Mutations in a nanobody directed at a bacterial antidote protein

The target, the antidote component of a bacterial toxin-antitoxin system: MNNLFSYPFKIRLLSKEEGGGYLISFPDFNECISDGETPEEAIKNGFDALQETIDALYNKGFSIPEPFSGSKSKNKIASEISEN

The starting binder, a nanobody (VHH): QVQLQESGGGLVQAGGSLRLSCAASGIIFGKVLVAWYRQTPGKQRERIAIITSSGIIFYVDSVKGRFTISRDDAKNTMYLQMNSLIPEDTAVYYCNLTIRTGEDYDFFWGRGTQVTVSS

The two are predicted to dock like this:
């Protein structure tokens, strides 16, 4: 059972064309992202999204990525590599 | 260049239904995350529904059981079915596509469509 705070995350500014605010993403997961007007809100929304993602994976019987697995098992690898 | 166009908004009585559509051009659906946001004046934009490329769906509590997000990848179109509407659902609704590009993400927004729910 992994603590939510064991997962690394990234935050960056969203440009005006991207709607402004801040993007948060969790590299260990496919499509686990959120945003907020401030970094604090982006973090809050991000961890809400992370919890929802983990719950959905668990309820569907999928494996939950381990912390710091993202660069080697990132979304493209999961869809393109049959041996891993 | 990716473009998003919402449709299906309008005025509806409380208890009624609307179906929003969002057509995408300049992209082929696949490894994209699709979402609906809404914004009321003076408040922050809220992501209310999201469907991942693998079909995992999340809703905020205020719309669970009333709204249904779906996607038709063959038509590059996403939908939001809104049932049992209440005046608090009045907002501008935006569709959003998010595409992973390497180590980062590209965001694409529609222009928004107004939904007004009268009491």
């Amino acid at each position: 059972m992994n603590n939510l705070f064991s997962y690394p995350f990234k935050i960056r500014l969203l440009s005006k064309e991207e709607g402004g605010g801040y993007l948060i993403s969790f590299p260990d997961f496919n499509e686990c992202i959120s945003d907020g007007e401030t970094p604090e809100e982006a973090i809050k929304n991000g961890f809400d999204a992370l919890q929802e993602t983990i719950d959905a994976l668990y309820n569907k019987g999928f494996s939950i990525p381990e912390p710091f697995s993202g660069s080697k098992s990132k979304n493209k690898i999961a869809s393109e590599i049959s041996e891993n | 260049q990716v473009q998003l166009q919402e449709s299906g908004g309008g005025l509806v009585q409380a208890g009624g239904s609307l179906r929003l559509s969002c057509a995408a051009s300049g992209i082929i659906f696949g490894k994209v995350l699709v979402a609906w946001y809404r914004q009321t004046p003076g408040k922050q934009r809220e992501r209310i529904a999201i469907i991942t490329s693998s079909g995992i769906i999340f809703y905020v509590d205020s719309v669970k059981g009333r709204f249904t997000i779906s996607r038709d990848d063959a038509k590059n179109t996403m939908y939001l079915q809104m049932n049992s509407l209440i005046p608090e659902d009045t907002a501008v609704y935006y569709c959003n596509l998010t595409i992973r590009t390497g180590e980062d993400y590209d965001f694409f927004w529609g222009r928004g469509t107004q939904v007004t729910v009268s009491s």

The site centred on the target's strand residues K10, R12, L23, S25 and I33 to D35, with loop residues L14 and E31 and helical positions such as E18, E52 and K60. The binder's CDR3 lay against the strands, CDR1 and CDR2 met target E31, and CDR2 also reached the helix around E52. Framework residues added polar contacts.

All structures were modelled, and each effect on binding was judged from a prediction model's scoring of the interface, without measurement. Numbering is sequential along each chain, not by an antibody scheme. Every mutation was in the binder, and each variant was made from and compared with the template, the best design up to that point.

1. F107D replaced a CDR3 phenylalanine that rested against target L14, E18, L23 and I33. The variant came out far behind in the prediction, and the starting design remained the template. No reliable binding geometry emerged. Aspartate probably suited the patch poorly, bringing a charge to nonpolar side chains and close to the like charge of target E18.

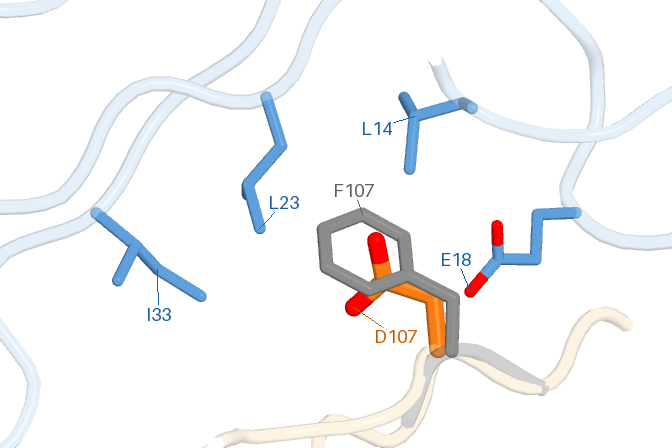
F107D laid onto the earlier design's pose by target L14, E18, L23 and I33, with the old side chain gray, the new one orange and target residues blue. In every panel, a dashed line is a polar contact in that particular model; the text goes by what most predictions agree on, which may be fewer bonds.

2. R100Q changed a CDR3 arginine that only grazed target P27, F29 and K74. The variant was superior by the score and became the template. Q100 held no lasting contact, but binder Y105 now met target E31 and hydrogen-bonded to its backbone, while binder F107 reached target D35. Removing a long, positive side chain near target K74 may have let the loop settle.

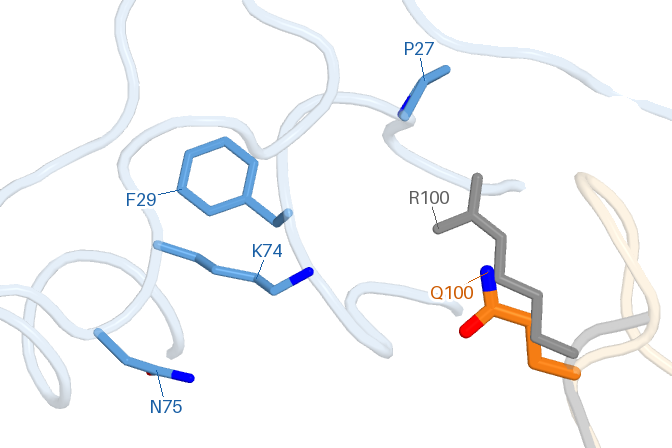
R100Q with target P27, F29, K74 and N75.

3. S54A+Y105W altered a CDR2 serine with no persistent partner and a CDR3 tyrosine that lay against target L23, S25, E31 and I33, hydrogen-bonding to R12 and the E31 backbone. The prediction was about level, so the template stayed. A54 brushed target E31. W105 kept the main-chain bond to R12 and most of the packing but lost S25 and the E31 bond, and binder E103 lost a bond to target K10. A larger aromatic ring appeared tolerable in this pairing.

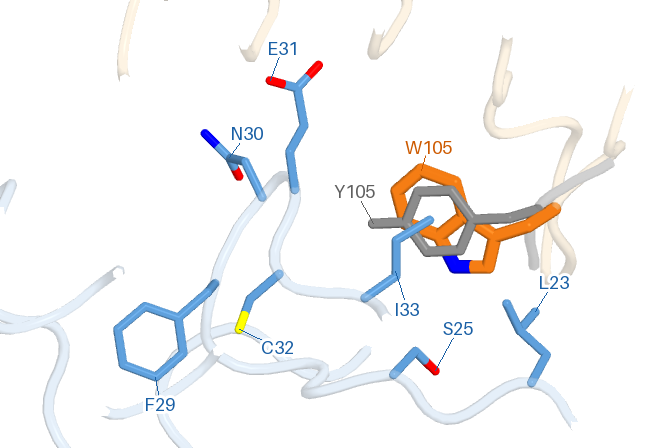
Y105W with target L23, S25 and F29 to I33.

4. F58Y+F107L changed two phenylalanines, one in CDR2 against target E52, T53 and A56, the other against target L14, E18, L23, I33 and D35. The pair came out ahead in the prediction, and both were carried forward. Y58 touched only E52 and L107 only L14 and L23, while binder I56 gained target L57. Smaller footprints may have allowed a better overall fit, but neither mutation could be credited alone.

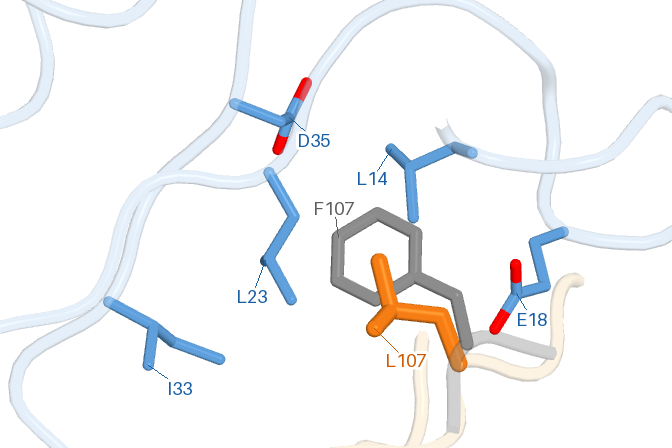
F107L with target L14, E18, L23, I33 and D35.

5. Y58H exchanged the tyrosine resting on target E52. The score was essentially unchanged, and tyrosine was retained. H58 made the same contact, although framework Q44 no longer lay against target E41. Either polar ring seemed adequate beside the glutamate.

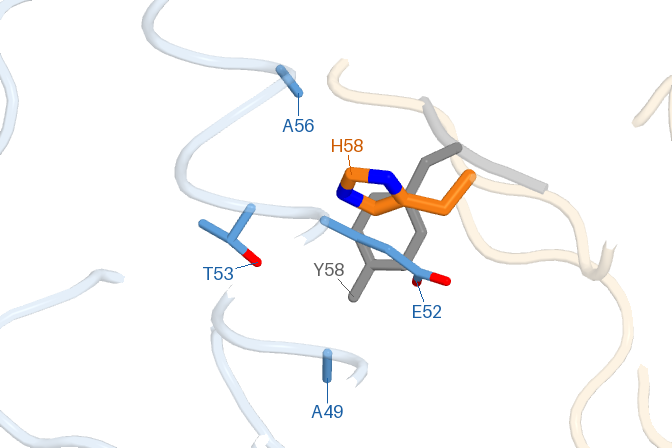
Y58H with target A49, E52, T53 and A56.

6. Y58W+L107F enlarged both the ring on target E52 and the leucine on target L14 and L23. This variant was inferior by the score and was set aside. W58 added target A49, and F107 recovered its former spread of contacts. However, framework R45 lost its salt bridge to target D35 and its bond to the G20 backbone, and Q44 left target E41. Extra bulk at one or both positions may have displaced the framework.

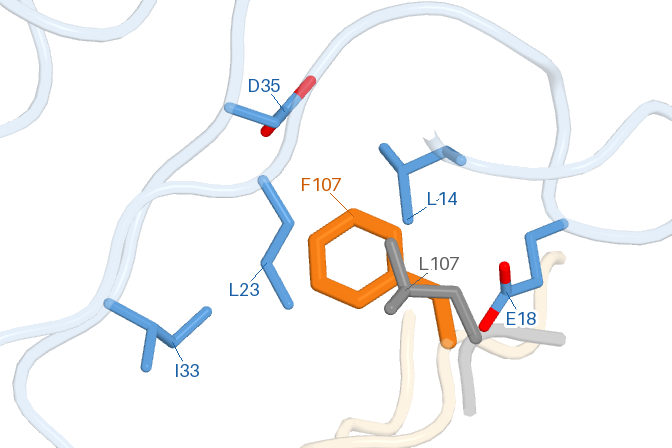
L107F with target L14, E18, L23, I33 and D35.

7. Y105H replaced the tyrosine that, in this template, contacted target S25, E31 and I33 and hydrogen-bonded to R12 and the E31 backbone. It came out behind in the prediction and was not kept. H105 preserved the main-chain bond to R12 and touched L23 and I33, but lost S25 and E31. The smaller, more polar ring probably covered this surface less well.

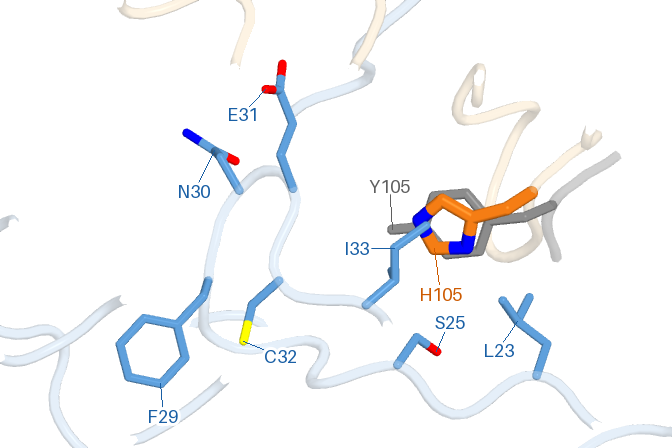
Y105H with target L23, S25 and F29 to I33.

8. T98N+Y105N substituted asparagine for a CDR3 threonine lying against target I33 and for the same tyrosine. By the score the variant was greatly inferior, leaving the template in place. The model could not position the binder with confidence. Both mutations put polar amides by a hydrophobic isoleucine, a plausible cost, though their shares could not be separated.

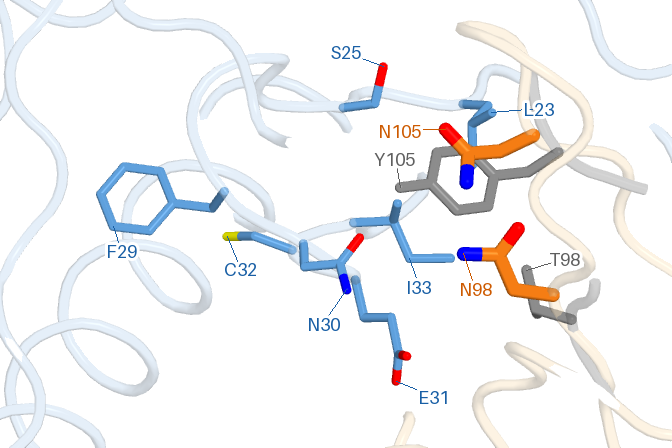
Y105N and T98N with target L23, S25 and F29 to I33.

9. Y105V put a small, branched hydrophobic residue in place of the ring on target S25, E31 and I33. It fell far behind in the prediction and was discarded. No dependable pose was found. Hydrophobicity alone seemed insufficient, perhaps because valine lacked the reach and flat face of a ring.

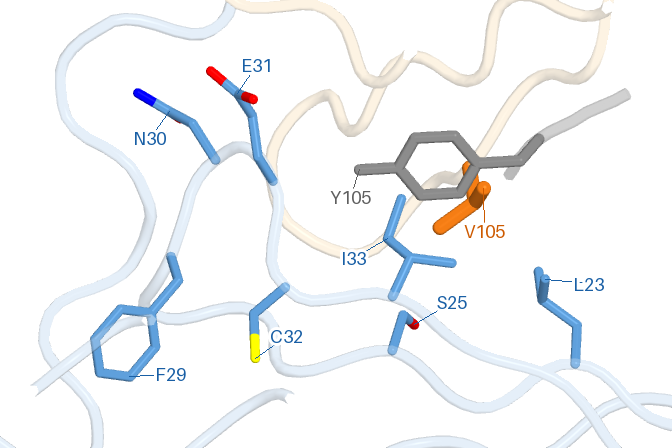
Y105V with target L23, S25 and F29 to I33.

10. K31L changed a CDR1 lysine that made only glancing contact with target E31. The variant came out ahead in the prediction and took over as template. L31 settled against target N30 and E31, binder Q100 bonded to the E31 backbone, and binder I56 gained target A56. Closer packing around this loop apparently outweighed the loss of the binder D104 salt bridge to target R12 and the Q44 contact with target E41.

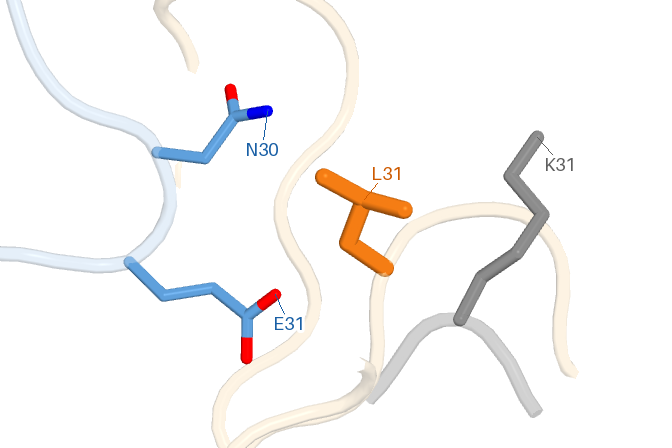
K31L with target N30 and E31.

11. L31I+Y105H altered the leucine on target N30 and E31 together with the tyrosine, which now lay on target L23, S25 and I33 and still bonded to R12. The combination was far inferior by the score, and neither mutation was kept. The binder shifted, I31 disengaged, H105 lost S25, and Q100 lost its bond to target E31. Regaining the D104 salt bridge and a Q44 hydrogen bond did not compensate. Histidine had already been a setback alone, and isoleucine's branching near the backbone may have added to it.

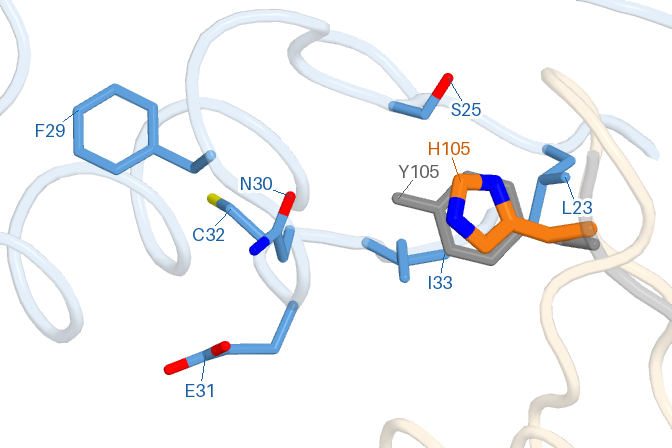
Y105H with target L23, S25 and F29 to I33.

12. Y105T exchanged the ring on target L23, S25 and I33 for a short side chain that also bore a hydroxyl. The prediction put it far behind, so tyrosine stayed. The binder's placement became uncertain. A hydroxyl without the ring presumably left too much of the strand surface uncovered.

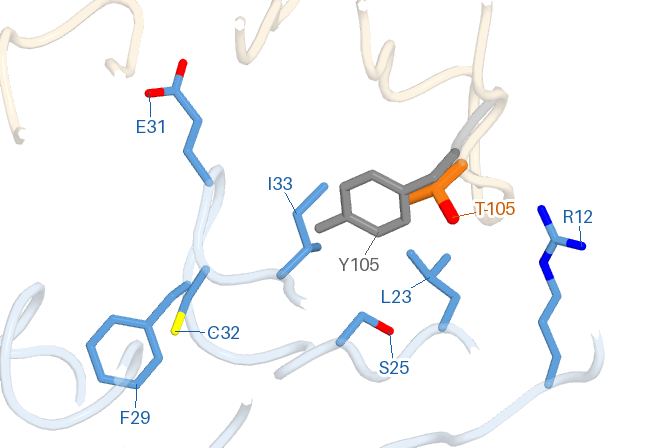
Y105T with target R12, L23, S25, F29 and E31 to I33.

13. Y105V again replaced the tyrosine on target L23, S25 and I33, this time with binder L31 present. It was greatly inferior by the score and was dropped. Once more no trustworthy pose resulted, suggesting that the added CDR1 packing could not stand in for the ring.

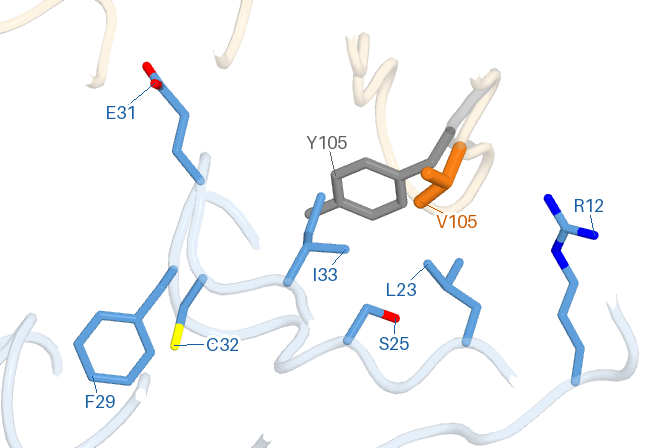
Y105V with target R12, L23, S25, F29 and E31 to I33.

14. S53V+T98S changed a CDR2 serine, whose main chain and hydroxyl both bonded to target E31, and the threonine on target I33. The variant came out far behind in the prediction, and the template stood. V53 touched E31 but kept only the main-chain bond, while S98 scarcely reached I33. Binder L31 and Q100 lost their hold on the target's E31 loop, although the D104 salt bridge returned. The missing hydroxyl, the missing methyl group or both could have been responsible.

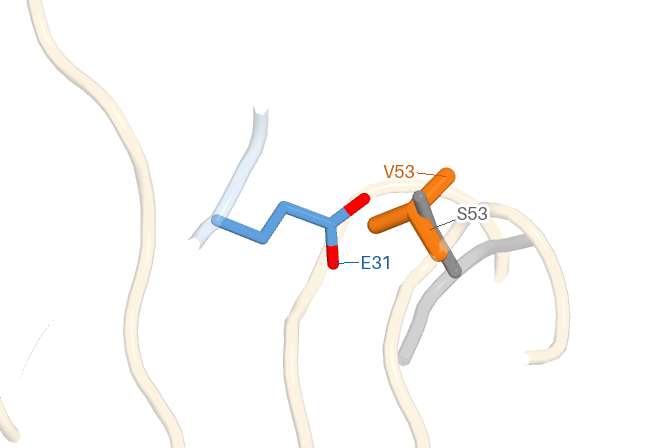
S53V with target E31.

15. V34M+E103Y altered a CDR1 valine with no regular target contact and a CDR3 glutamate that formed a salt bridge with target K10. The pair was superior by the score and became the template. M34 made no lasting contact either, whereas Y103 lay against target P27, G70, S71 and K74 and bonded to the S71 backbone. Binder L33 and Y105 gained hydrogen bonds to target E31, and Q100 met target N30. The ring's new footing was the likelier cause, but an indirect contribution from methionine could not be excluded.

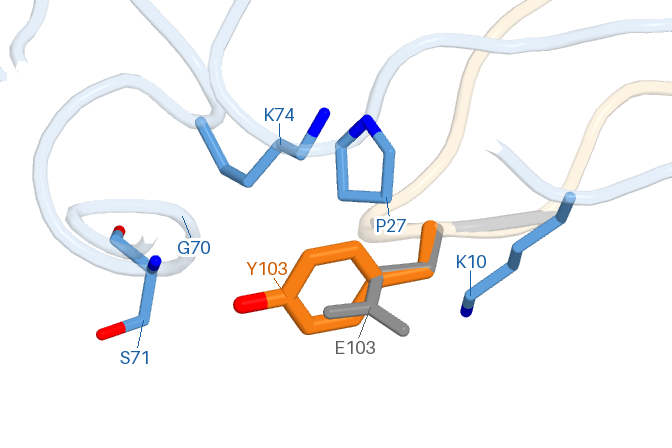
E103Y with target K10, P27, G70, S71 and K74.

16. S54E replaced a serine that now skimmed target E31 and K60. The prediction showed little difference, and serine was kept. E54 lightly touched target N30, E31 and K60 without forming a salt bridge, as might be expected at the edge of the site.

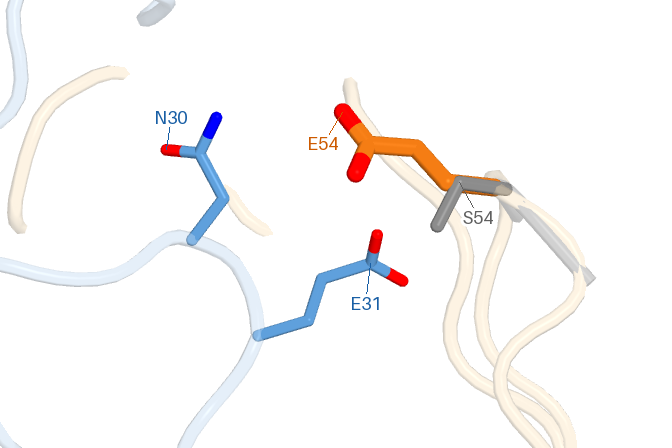
S54E with target N30 and E31.

17. T52H changed a CDR2 threonine resting against target E31. The variant was on a par by the score, and the template was unchanged. H52 kept that contact and added none, so there seemed to be room for a ring but no reward for it.

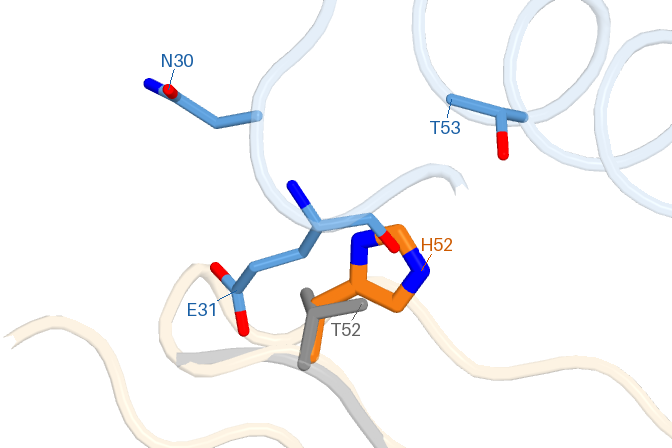
T52H with target N30, E31 and T53.

The best design carried K31L+V34M+F58Y+R100Q+E103Y+F107L. It came out far ahead of the starting nanobody in the prediction, with a confidently modelled interface.

Its sequence: QVQLQESGGGLVQAGGSLRLSCAASGIIFGLVLMAWYRQTPGKQRERIAIITSSGIIYYVDSVKGRFTISRDDAKNTMYLQMNSLIPEDTAVYYCNLTIQTGYDYDLFWGRGTQVTVSS

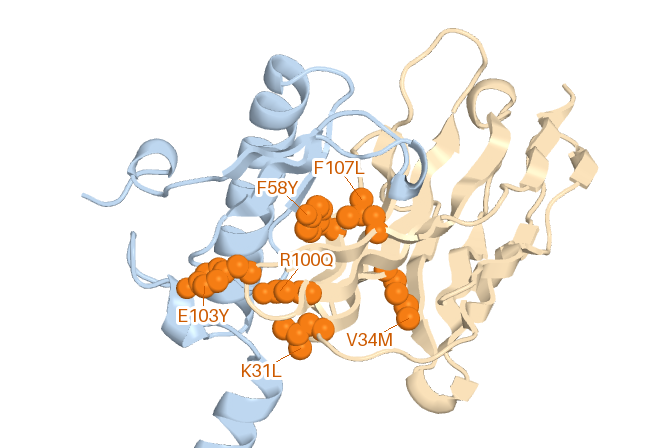
The whole final complex, with the target pale blue, the binder pale orange and the side chains that differ from the start as orange spheres.

The predictions favored, above all, a large aromatic residue at binder position 105, covering target L23, S25 and I33. Tyrosine served, tryptophan appeared tolerable, histidine was inferior, and valine or threonine cost the pose. Position 107 suited a hydrophobic residue against target L14 and L23, with leucine in the best design and aspartate strongly disfavored.

Around target N30 and E31, the predictions favored packing and hydrogen bonds from uncharged binder residues: leucine at 31 over lysine, and glutamine at 100 over arginine. Binder S53 on target E31 and T98 on target I33 seemed worth preserving, although they were changed only in combinations. Tyrosine at 103, introduced with M34, extended the interface to target P27 and S71.

Binder positions 52 and 54 tolerated the changes tried, and 58 accepted tyrosine or histidine. Framework Y37, R45, R47 and W109, never mutated, supplied hydrogen bonds along target E18 to G20 and I33 to D35. The predictions argued against shrinking 105, placing an acid at 107, enlarging 58 and 107 together, or giving up the hold on target E31 even when a salt bridge to target R12 came in return.